A tyrosine sits among glutamates and arginines on a helical stretch of the target, a MerR family transcriptional regulator from Chloroflexota (possibly one domain of it). The binder is a nanobody. All structures and binding outcomes here come from computation, and none has been measured.

Target sequence: MDQNPGQDEPCYVISVAAKSVELHPQTLRRYEEIGLIKPARASGRRLYSPRDLECLRKINRLVNDLGVNLAGVEVILNMSERMEYLQEEMDRMQAEFEAEIERLRRELERS

Starting nanobody: DVQLQASGGGSVQAGGSLRLSCVASQNIIGRGGSGWYRQVPGSQRERVALIFQEDIKYAGSVEGRFTISRDNAKNSIYLQMNNLKPEDSAVYYCRARWLGEYWGQGTQVTVSS

Structure prediction before any mutation:
Amino acid sequence: MDQNPGQDEPCYVISVAAKSVELHPQTLRRYEEIGLIKPARASGRRLYSPRDLECLRKINRLVNDLGVNLAGVEVILNMSERMEYLQEEMDRMQAEFEAEIERLRRELERS
Amino acid sequence: DVQLQASGGGSVQAGGSLRLSCVASQNIIGRGGSGWYRQVPGSQRERVALIFQEDIKYAGSVEGRFTISRDNAKNSIYLQMNNLKPEDSAVYYCRARWLGEYWGQGTQVTVSS
């Protein structure tokens, strides 16, 4: 029994990957062409990792379940990354303010 | 899989300069947030610089001395470090984010007094 591959280990050829995510291999090639996914290459063959398959399932849900076209998928993914960036910046700012408040509190206690 | 390869570290005298490079194996550098972090043994990693779209952020301790840049065609980010101080000695790691978080293996920077 083969061991499960790591999340980033490329191990699925395009036919297996396509069957696993219920898409046509041509669709996977098109997603690669427009930059939504970039599988590894070995001996000229595409190899997909488990992370690649999960990404493909998310794209499939947006396209086939919700009717989002591929340009819309790109926008949604970019907006999600922007939201993560903004949340990180808000968290960092909050931590900086809390540290400054504590510093000032200690200064007042000394006097 | 996505791999980040950091390079350009080394030893330099205080006041010197170094330029760090980080190359991604996949097209992610221009898509999400990317940046440089550093870590001294026994401490947490701290963010040194970040670039996301038009936004660039620096840690206060390096602002004015360090410059982050990006070359999307080469899937690379860079950190130009000028006027280096002994306090800048650390292992520097690059980080990229696009549908996940990815880290480089680090490159050592050592600044002598």

Numbering runs sequentially along each chain, without an antibody scheme. Every mutation is in the binder, and the starting design is the first lead.

## Variant 1

Problem: Binder Phe52 in CDR2 rests against target Glu81, Arg82 and Tyr85, and binder Trp98 in CDR3 against target Leu77, Asn78 and Glu81. What's the predicted binding verdict on F52V with W98I?

Solution: Unfavorable, with far weaker predicted binding and no reliable pose. Small branched side chains probably cover less of the helix than the rings do, though either mutation could be responsible.

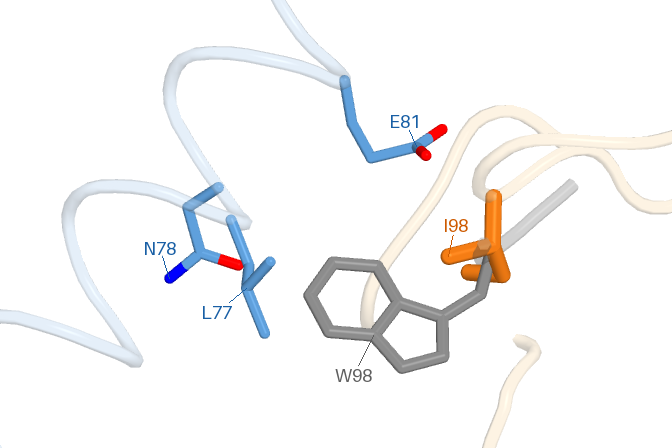
W98I is overlaid on the earlier pose near target Leu77, Asn78 and Glu81, with the old side chain gray, the new one orange and target residues blue. Throughout, dashed lines are the polar contacts of just the one model drawn; the text goes by what most predictions agree on, which may be fewer bonds.

## Variant 2

Problem: Binder Arg31 in CDR1 hydrogen-bonds to the target's Gly35 backbone and pairs with its Glu74. Binder Lys57 in CDR2 grazes target Tyr85 and Glu89. Imagine R31F with K57R. How would affinity compare?

Solution: Predicted affinity is much lower, and placement becomes uncertain. Phenylalanine cannot make arginine's polar bonds, but K57R may share the blame.

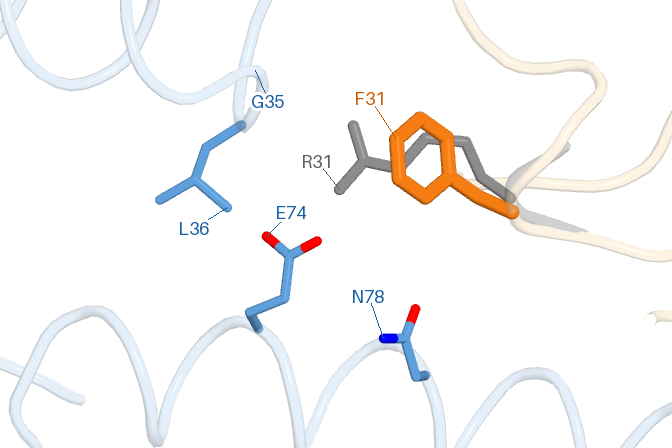
R31F is overlaid on the earlier pose near target Gly35, Leu36, Glu74 and Asn78.

## Variant 3

Problem: Binder Leu50 in CDR2 leans on target Tyr85, while binder Trp98 spans target Leu77, Asn78 and Glu81. Does L50I with W98L sacrifice binding strength?

Solution: Yes, a great deal is predicted to go, and no dependable complex emerges. Both positions stay hydrophobic, which suggests that shape and size also matter.

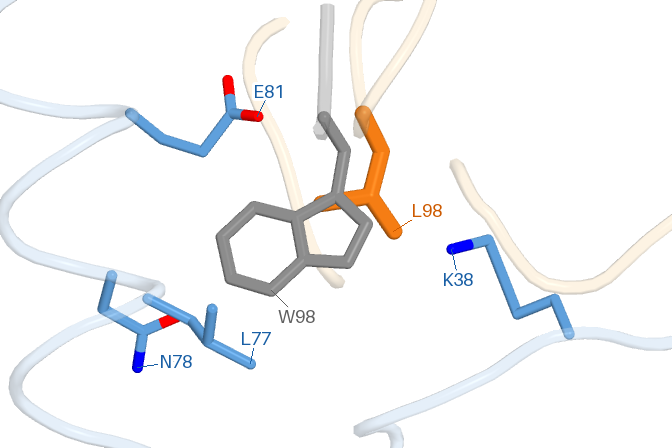
W98L appears with target Lys38, Leu77, Asn78 and Glu81.

## Variant 4

Problem: Binder Asp55 in CDR2 forms a salt bridge with target Arg82, and touches and hydrogen-bonds to target Tyr85. Binder Arg97 in CDR3 lies against target Glu81 and pairs with Glu88. Does the D55E, R97G variant bind more tightly than the current lead?

Solution: No, far less tightly in the model, with no settled pose. Glycine removes a salt bridge and may loosen the loop, while the longer glutamate may overshoot its partners.

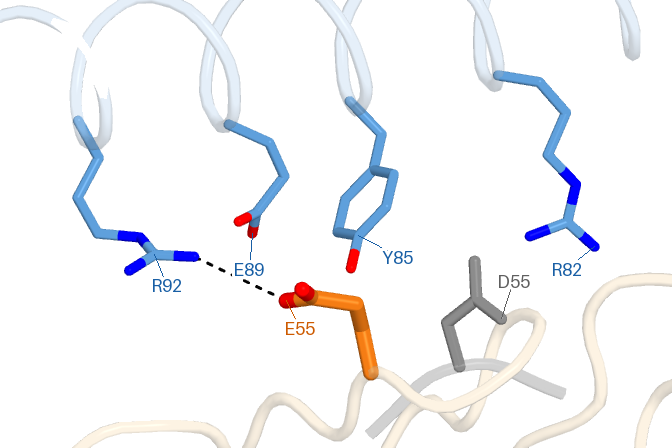
D55E appears with target Arg82, Tyr85, Glu89 and Arg92.

## Variant 5

Problem: Binder Phe52 covers target Glu81, Arg82 and Tyr85, and binder Arg97 contacts target Glu81 and Glu88. What's the verdict on F52V with R97Y?

Solution: Unfavorable: predicted binding is far weaker and the pose unresolved. Suspicion falls on F52V, shared with variant 1, although R97Y also removes a charge beside acidic residues.

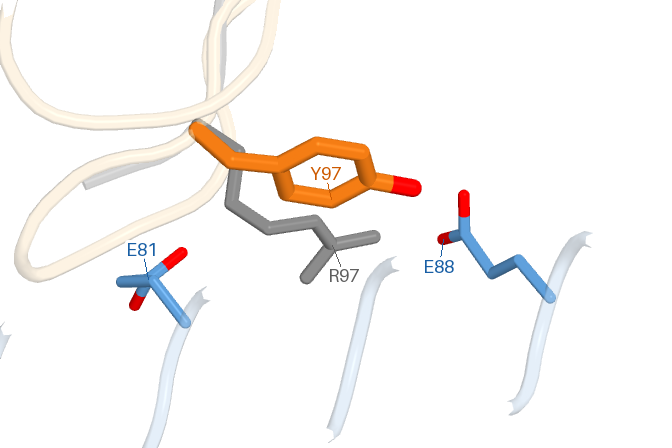
R97Y is overlaid on the earlier pose near target Glu81 and Glu88.

## Variant 6

Problem: Binder Arg31 reaches target Gly35 and Glu74, and binder Trp98 lies over target Leu77, Asn78 and Glu81. Picture the current lead with R31Y and W98Q. How would affinity compare?

Solution: Computed affinity is much lower, without a trustworthy pose. Every replacement of Trp98 so far accompanies a large loss, hinting that its broad ring matters, but none is tested alone.

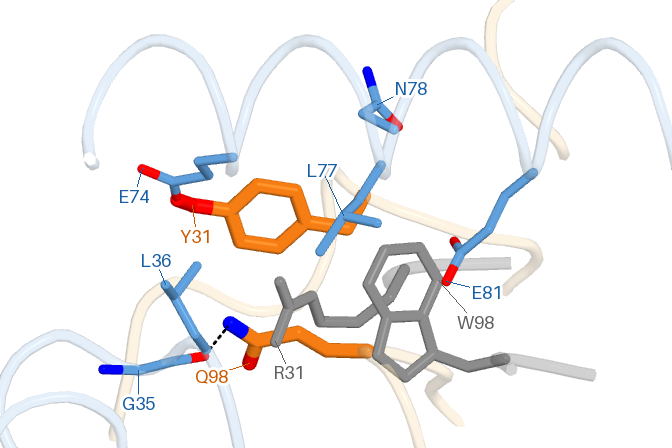
R31Y and W98Q appear with target Gly35, Leu36, Glu74, Leu77, Asn78 and Glu81.

## Variant 7

Problem: Binder Phe52 sits against target Glu81, Arg82 and Tyr85, and binder Arg95 in CDR3 forms a salt bridge with target Glu88. Does F52P with R95Y sacrifice strength?

Solution: Yes, the predicted loss is large, and the binder finds no clear position. Proline removes the aromatic surface and may distort CDR2, while tyrosine cannot keep the salt bridge.

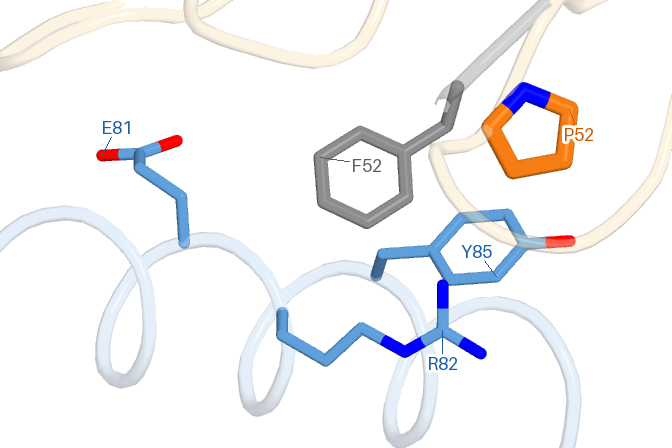
F52P is overlaid on the earlier pose near target Glu81, Arg82 and Tyr85.

## Variant 8

Problem: Binder Phe52 and Arg97 both touch target Glu81, the former also meeting Arg82 and Tyr85, the latter Glu88. Does the F52Y, R97H variant bind more tightly?

Solution: Yes, it is predicted to, and it becomes the current lead. Binder Tyr52 keeps a ring against target Arg82 and Tyr85. Binder His97 trades the salt bridge for hydrogen bonds to target Glu81 and Glu84. Elsewhere, binder Gln3 meets target Asp8, and binder Asn27 meets target Lys38. Rings bearing hydrogen-bond donors plausibly suit this polar helix, though neither mutation can be credited alone.

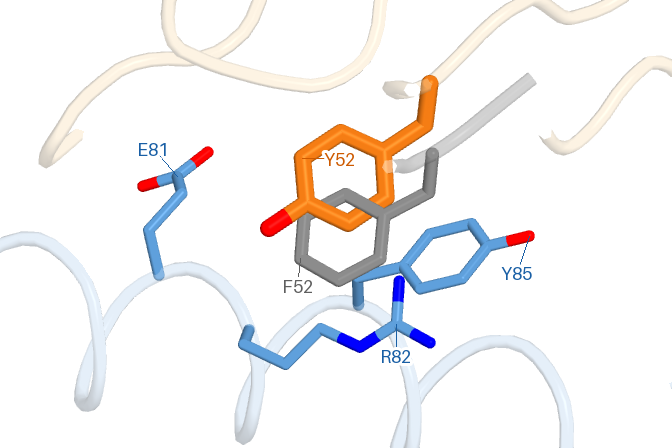
F52Y appears with target Glu81, Arg82 and Tyr85.

## Variant 9

Problem: Binder Tyr52 rests on target Arg82 and Tyr85, and binder His97 hydrogen-bonds to target Glu81 and Glu84. What's the verdict on Y52Q with H97E?

Solution: Unfavorable, with much weaker modelled binding and no credible pose. Glutamate at position 97 is probably repelled by the target's glutamates, and position 52 again loses its ring.

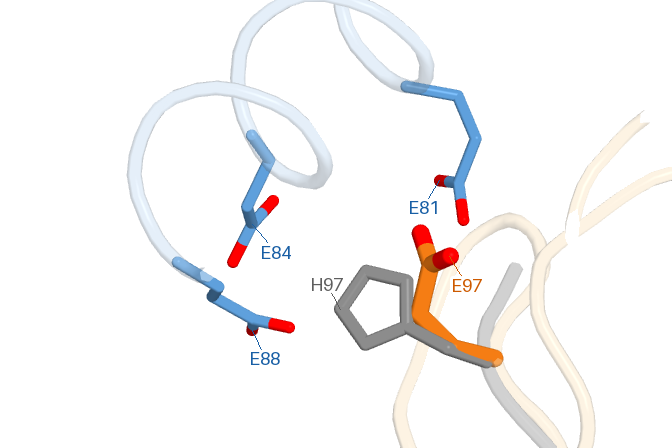
H97E is overlaid on the earlier pose near target Glu81, Glu84 and Glu88.

## Variant 10

Problem: In the current lead, binder Arg31 hydrogen-bonds to the target's Gly35 backbone. Binder Leu99 in CDR3 touches target Leu77 and bonds through its backbone to target Glu81. Imagine adding R31S and L99H. How would affinity compare?

Solution: Predicted affinity is higher, and both mutations carry forward. Binder Ser31 hydrogen-bonds to target Lys38. Binder His99 keeps leucine's contacts, adds a hydrogen bond to the target's Leu77 backbone and presses against Glu81. Binder Ile28 and Trp98 now lie against target Lys38 as Asn27 loses its packing there, and binder Gln3 touches target Pro10. Either new polar bond could contribute to the gain.

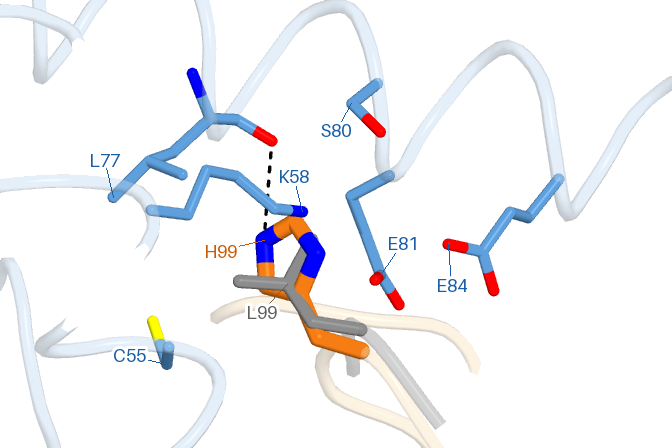
L99H appears with target Cys55, Lys58, Leu77, Ser80, Glu81 and Glu84.

## Variant 11

Problem: Binder Gly32 in CDR1 only brushes target Glu81. Does G32Y sacrifice strength?

Solution: Yes, predicted strength falls sharply. The tyrosine hydrogen-bonds to target Asn78 and lies against it and Glu81, but other contacts shift. Binder Trp98 leaves target Glu81 and gains Leu36, and binder His99 swaps its bond to the target's Leu77 backbone for one to Glu81. Binder Asp55 loses its hydrogen bond to target Tyr85. The ring probably crowds its neighbors, so new contacts need not mean a better fit.

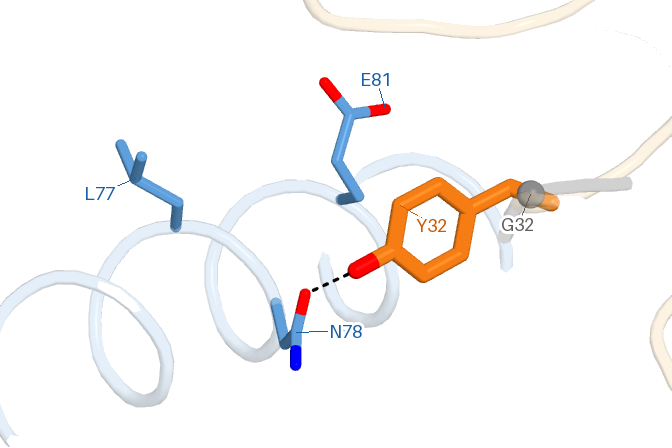
G32Y appears with target Leu77, Asn78 and Glu81.

## Variant 12

Problem: Binder Ser31 touches and hydrogen-bonds to target Lys38. Does the S31L variant bind more tightly?

Solution: No, less tightly by prediction. Leucine still touches target Lys38 but cannot hydrogen-bond to it, and binder Trp98 loses contact with that lysine. This single mutation suggests that a small polar side chain fits best here.

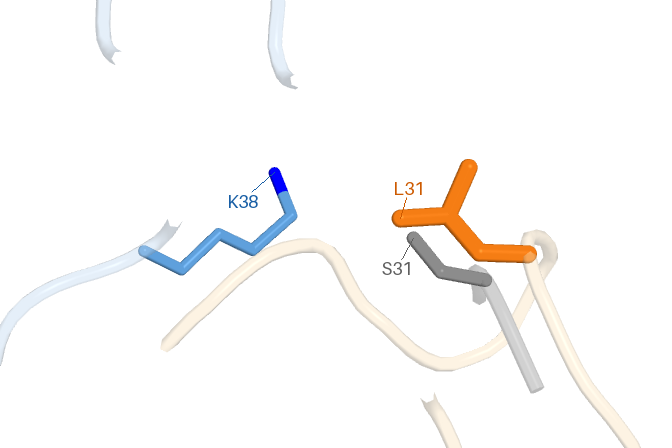
S31L appears with target Lys38.

## Variant 13

Problem: Binder Tyr52 lies against target Arg82 and Tyr85 and, in the current lead, hydrogen-bonds to the Arg82 backbone. Binder Arg95 pairs with target Glu88. What's the verdict on Y52I with R95S?

Solution: Unfavorable: expected binding is far weaker, and the pose is indeterminate. The ring, its hydroxyl and a salt bridge disappear together, so their costs cannot be separated.

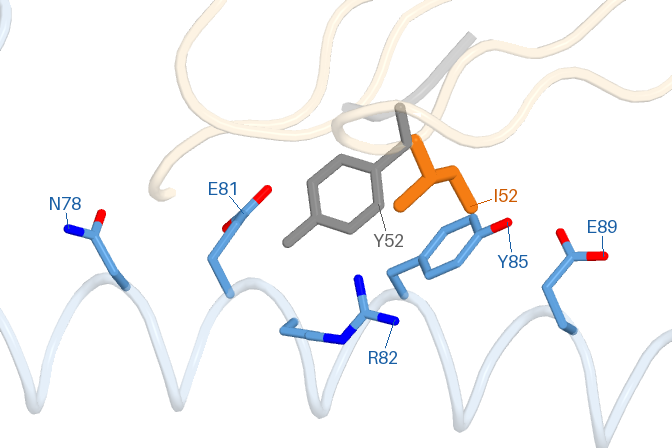
Y52I is overlaid on the earlier pose near target Asn78, Glu81, Arg82, Tyr85 and Glu89.

## Variant 14

Problem: Binder Tyr52 has those same contacts with target Arg82 and Tyr85. Suppose a binder differs from the current lead only by Y52N. How would its affinity compare?

Solution: Predicted affinity is much lower, with no reliable placement. This time position 52 alone is responsible. Asparagine can hydrogen-bond but probably lacks the reach and flat surface needed, consistent with every other nonaromatic residue tried here.

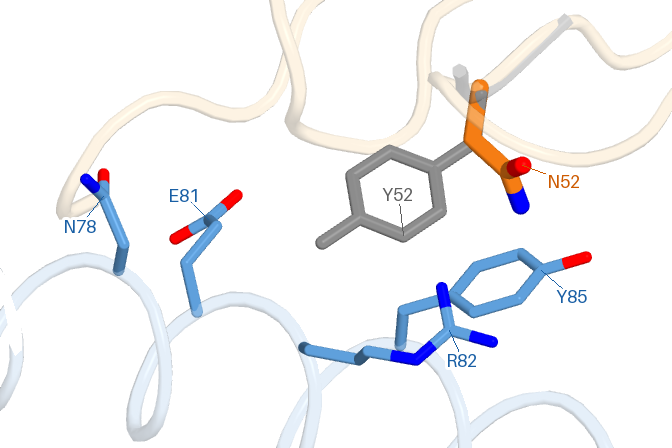
Y52N is overlaid on the earlier pose near target Asn78, Glu81, Arg82 and Tyr85.

## Variant 15

Problem: Binder Glu101 in CDR3 makes a backbone hydrogen bond to target Arg51. Does E101Q sacrifice strength?

Solution: No, predicted strength improves, and this variant becomes the current lead. Binder Gln101 rests against target Asp8 and directs its backbone bond there. Binder Tyr102 gains a hydrogen bond to target Asp52, while binder Trp98 bonds to the target's Leu36 backbone and touches Asn78. Removing a negative charge may let CDR3 settle nearer these aspartates.

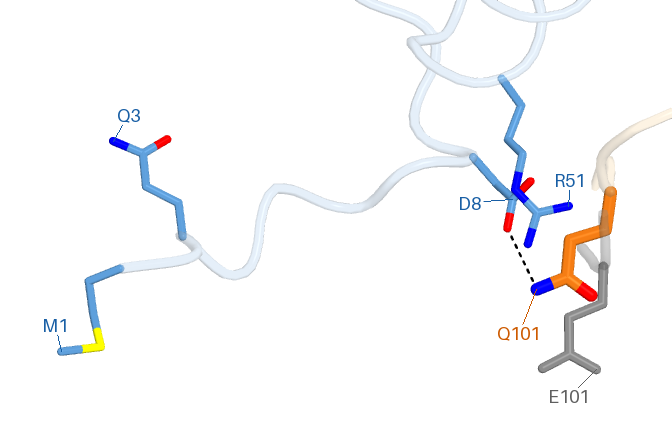
E101Q appears with target Met1, Gln3, Asp8 and Arg51.

## Variant 16

Problem: Binder Asn27 in CDR1 makes a backbone hydrogen bond to target Lys38, and binder Tyr102 hydrogen-bonds to target Asp52. Does the N27E, Y102F variant bind more tightly?

Solution: No, about as tightly in the model, so the current lead stays. Binder Glu27 keeps the backbone bond. Binder Phe102 loses the bond to target Asp52 and only skims Lys38, suggesting that the hydroxyl adds little.

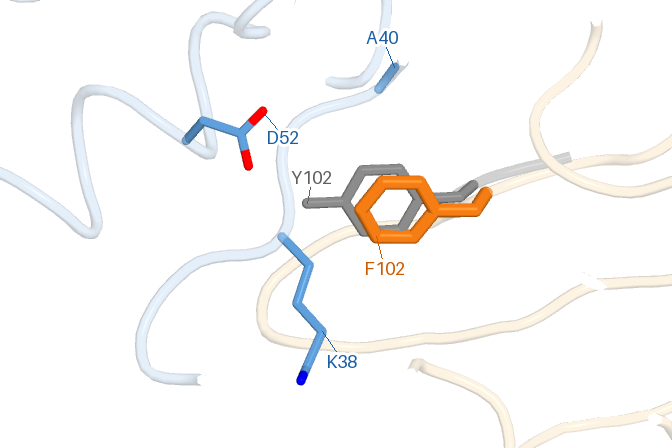
Y102F appears with target Lys38, Ala40 and Asp52.

## Variant 17

Problem: Binder Ser31 hydrogen-bonds to target Lys38, and binder Tyr52 to the target's Arg82 backbone. S31R and Y52F restore the starting residues. What's the verdict?

Solution: Unfavorable, with far weaker predicted binding. Binder Arg31 returns to target Gly35 and Glu74, and binder Phe52 keeps ring contacts without the hydrogen bond. Binder Asn27 and Ile28 let go of target Lys38. Binder Gln3 leaves target Ala40 and, with Tyr102, contacts target Asp8. The serine and tyrosine evidently matter as a pair, although their separate shares are unknown.

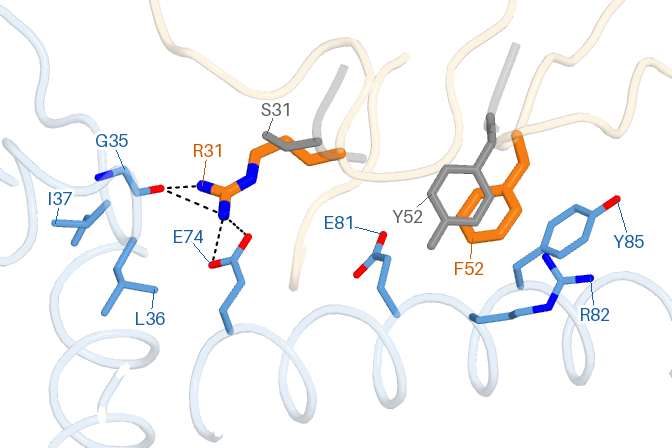
Y52F and S31R appear with target Gly35, Leu36, Ile37, Glu74, Glu81, Arg82 and Tyr85.

## Variant 18

Problem: Binder Asn27 bonds through its backbone to target Lys38, while binder Ile29 in CDR1 makes no lasting target contact. Imagine N27E with I29F. How would affinity compare?

Solution: Predicted affinity is roughly unchanged, and neither mutation is kept. Binder Phe29 stays clear of the target. Binder Glu27 adds a salt bridge to target Lys38, which may be too exposed to water to help.

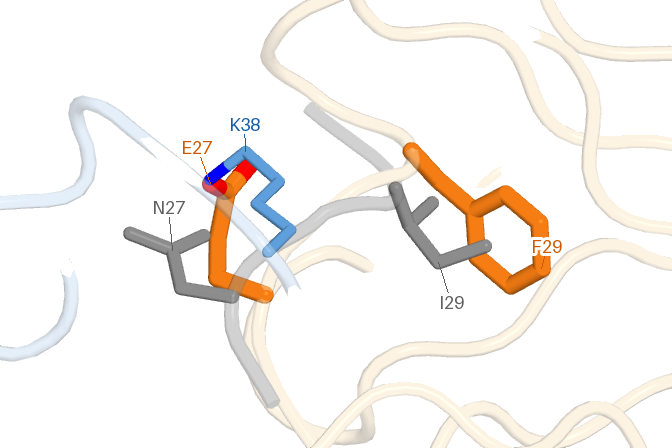
N27E and I29F appear with target Lys38.

## Variant 19

Problem: Binder Gly30 in CDR1 has no persistent target contact, and binder Tyr102 hydrogen-bonds to target Asp52. Does G30S with Y102F sacrifice strength?

Solution: No, predicted strength is about the same, and the current lead stays. Binder Ser30 finds no steady partner, and binder Phe102 just grazes target Lys38. The bond to target Asp52 again looks dispensable.

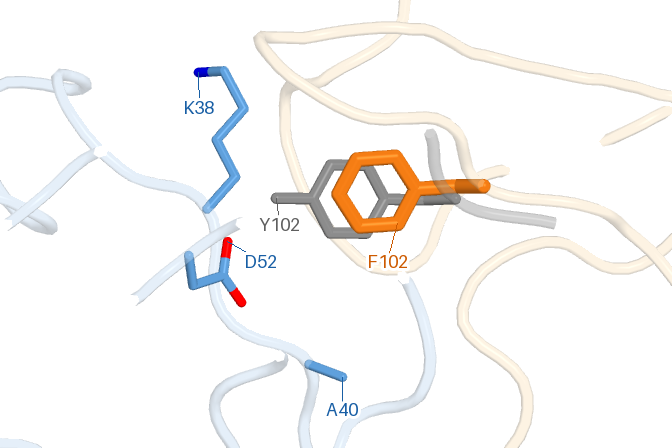
Y102F appears with target Lys38, Ala40 and Asp52.

## What this target wants

The best design is variant 15, carrying R31S, F52Y, R97H, L99H and E101Q. It is predicted to bind far better than the starting nanobody, with a confidently modelled interface.

Final sequence: DVQLQASGGGSVQAGGSLRLSCVASQNIIGSGGSGWYRQVPGSQRERVALIYQEDIKYAGSVEGRFTISRDNAKNSIYLQMNNLKPEDSAVYYCRAHWHGQYWGQGTQVTVSS

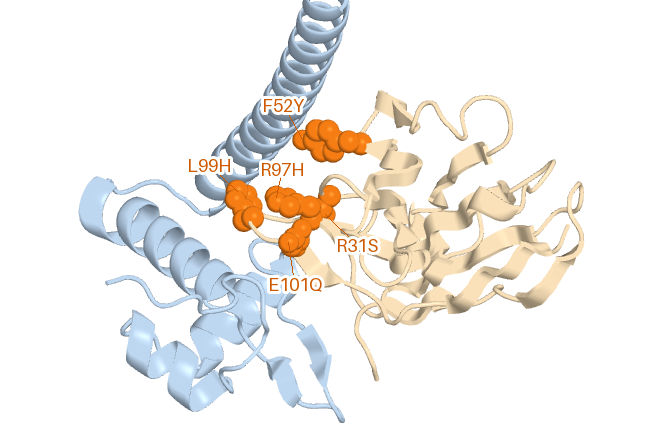
The whole final complex shows the target in pale blue, the binder in pale orange and side chains that differ from the start as orange spheres.

Along the target helix, the predictions favor an aromatic residue at binder position 52, with tyrosine in the best design meeting target Arg82 and Tyr85. In CDR3 they favor Trp98 over target Leu77, Asn78 and Glu81, flanked by histidines that hydrogen-bond to target Glu81, Glu84 and the Leu77 backbone. Binder Arg95 opposite target Glu88, and Leu50 and Asp55 against target Tyr85, also look worth keeping. All these CDR3 residues, like Leu50 and Asp55, are tested only in paired mutations.

Near the target's loops, the predictions favor a small polar residue at binder position 31 for target Lys38, and neutral glutamine at 101 beside target Asp8. The changes tried at binder positions 27, 29, 30 and 102 make little difference.

The predictions argue against losing the ring at binder position 52, adding bulk at 32 or placing leucine at 31. More tentatively, they disfavor shrinking Trp98 or putting a negative charge at 97, facing the target's glutamates.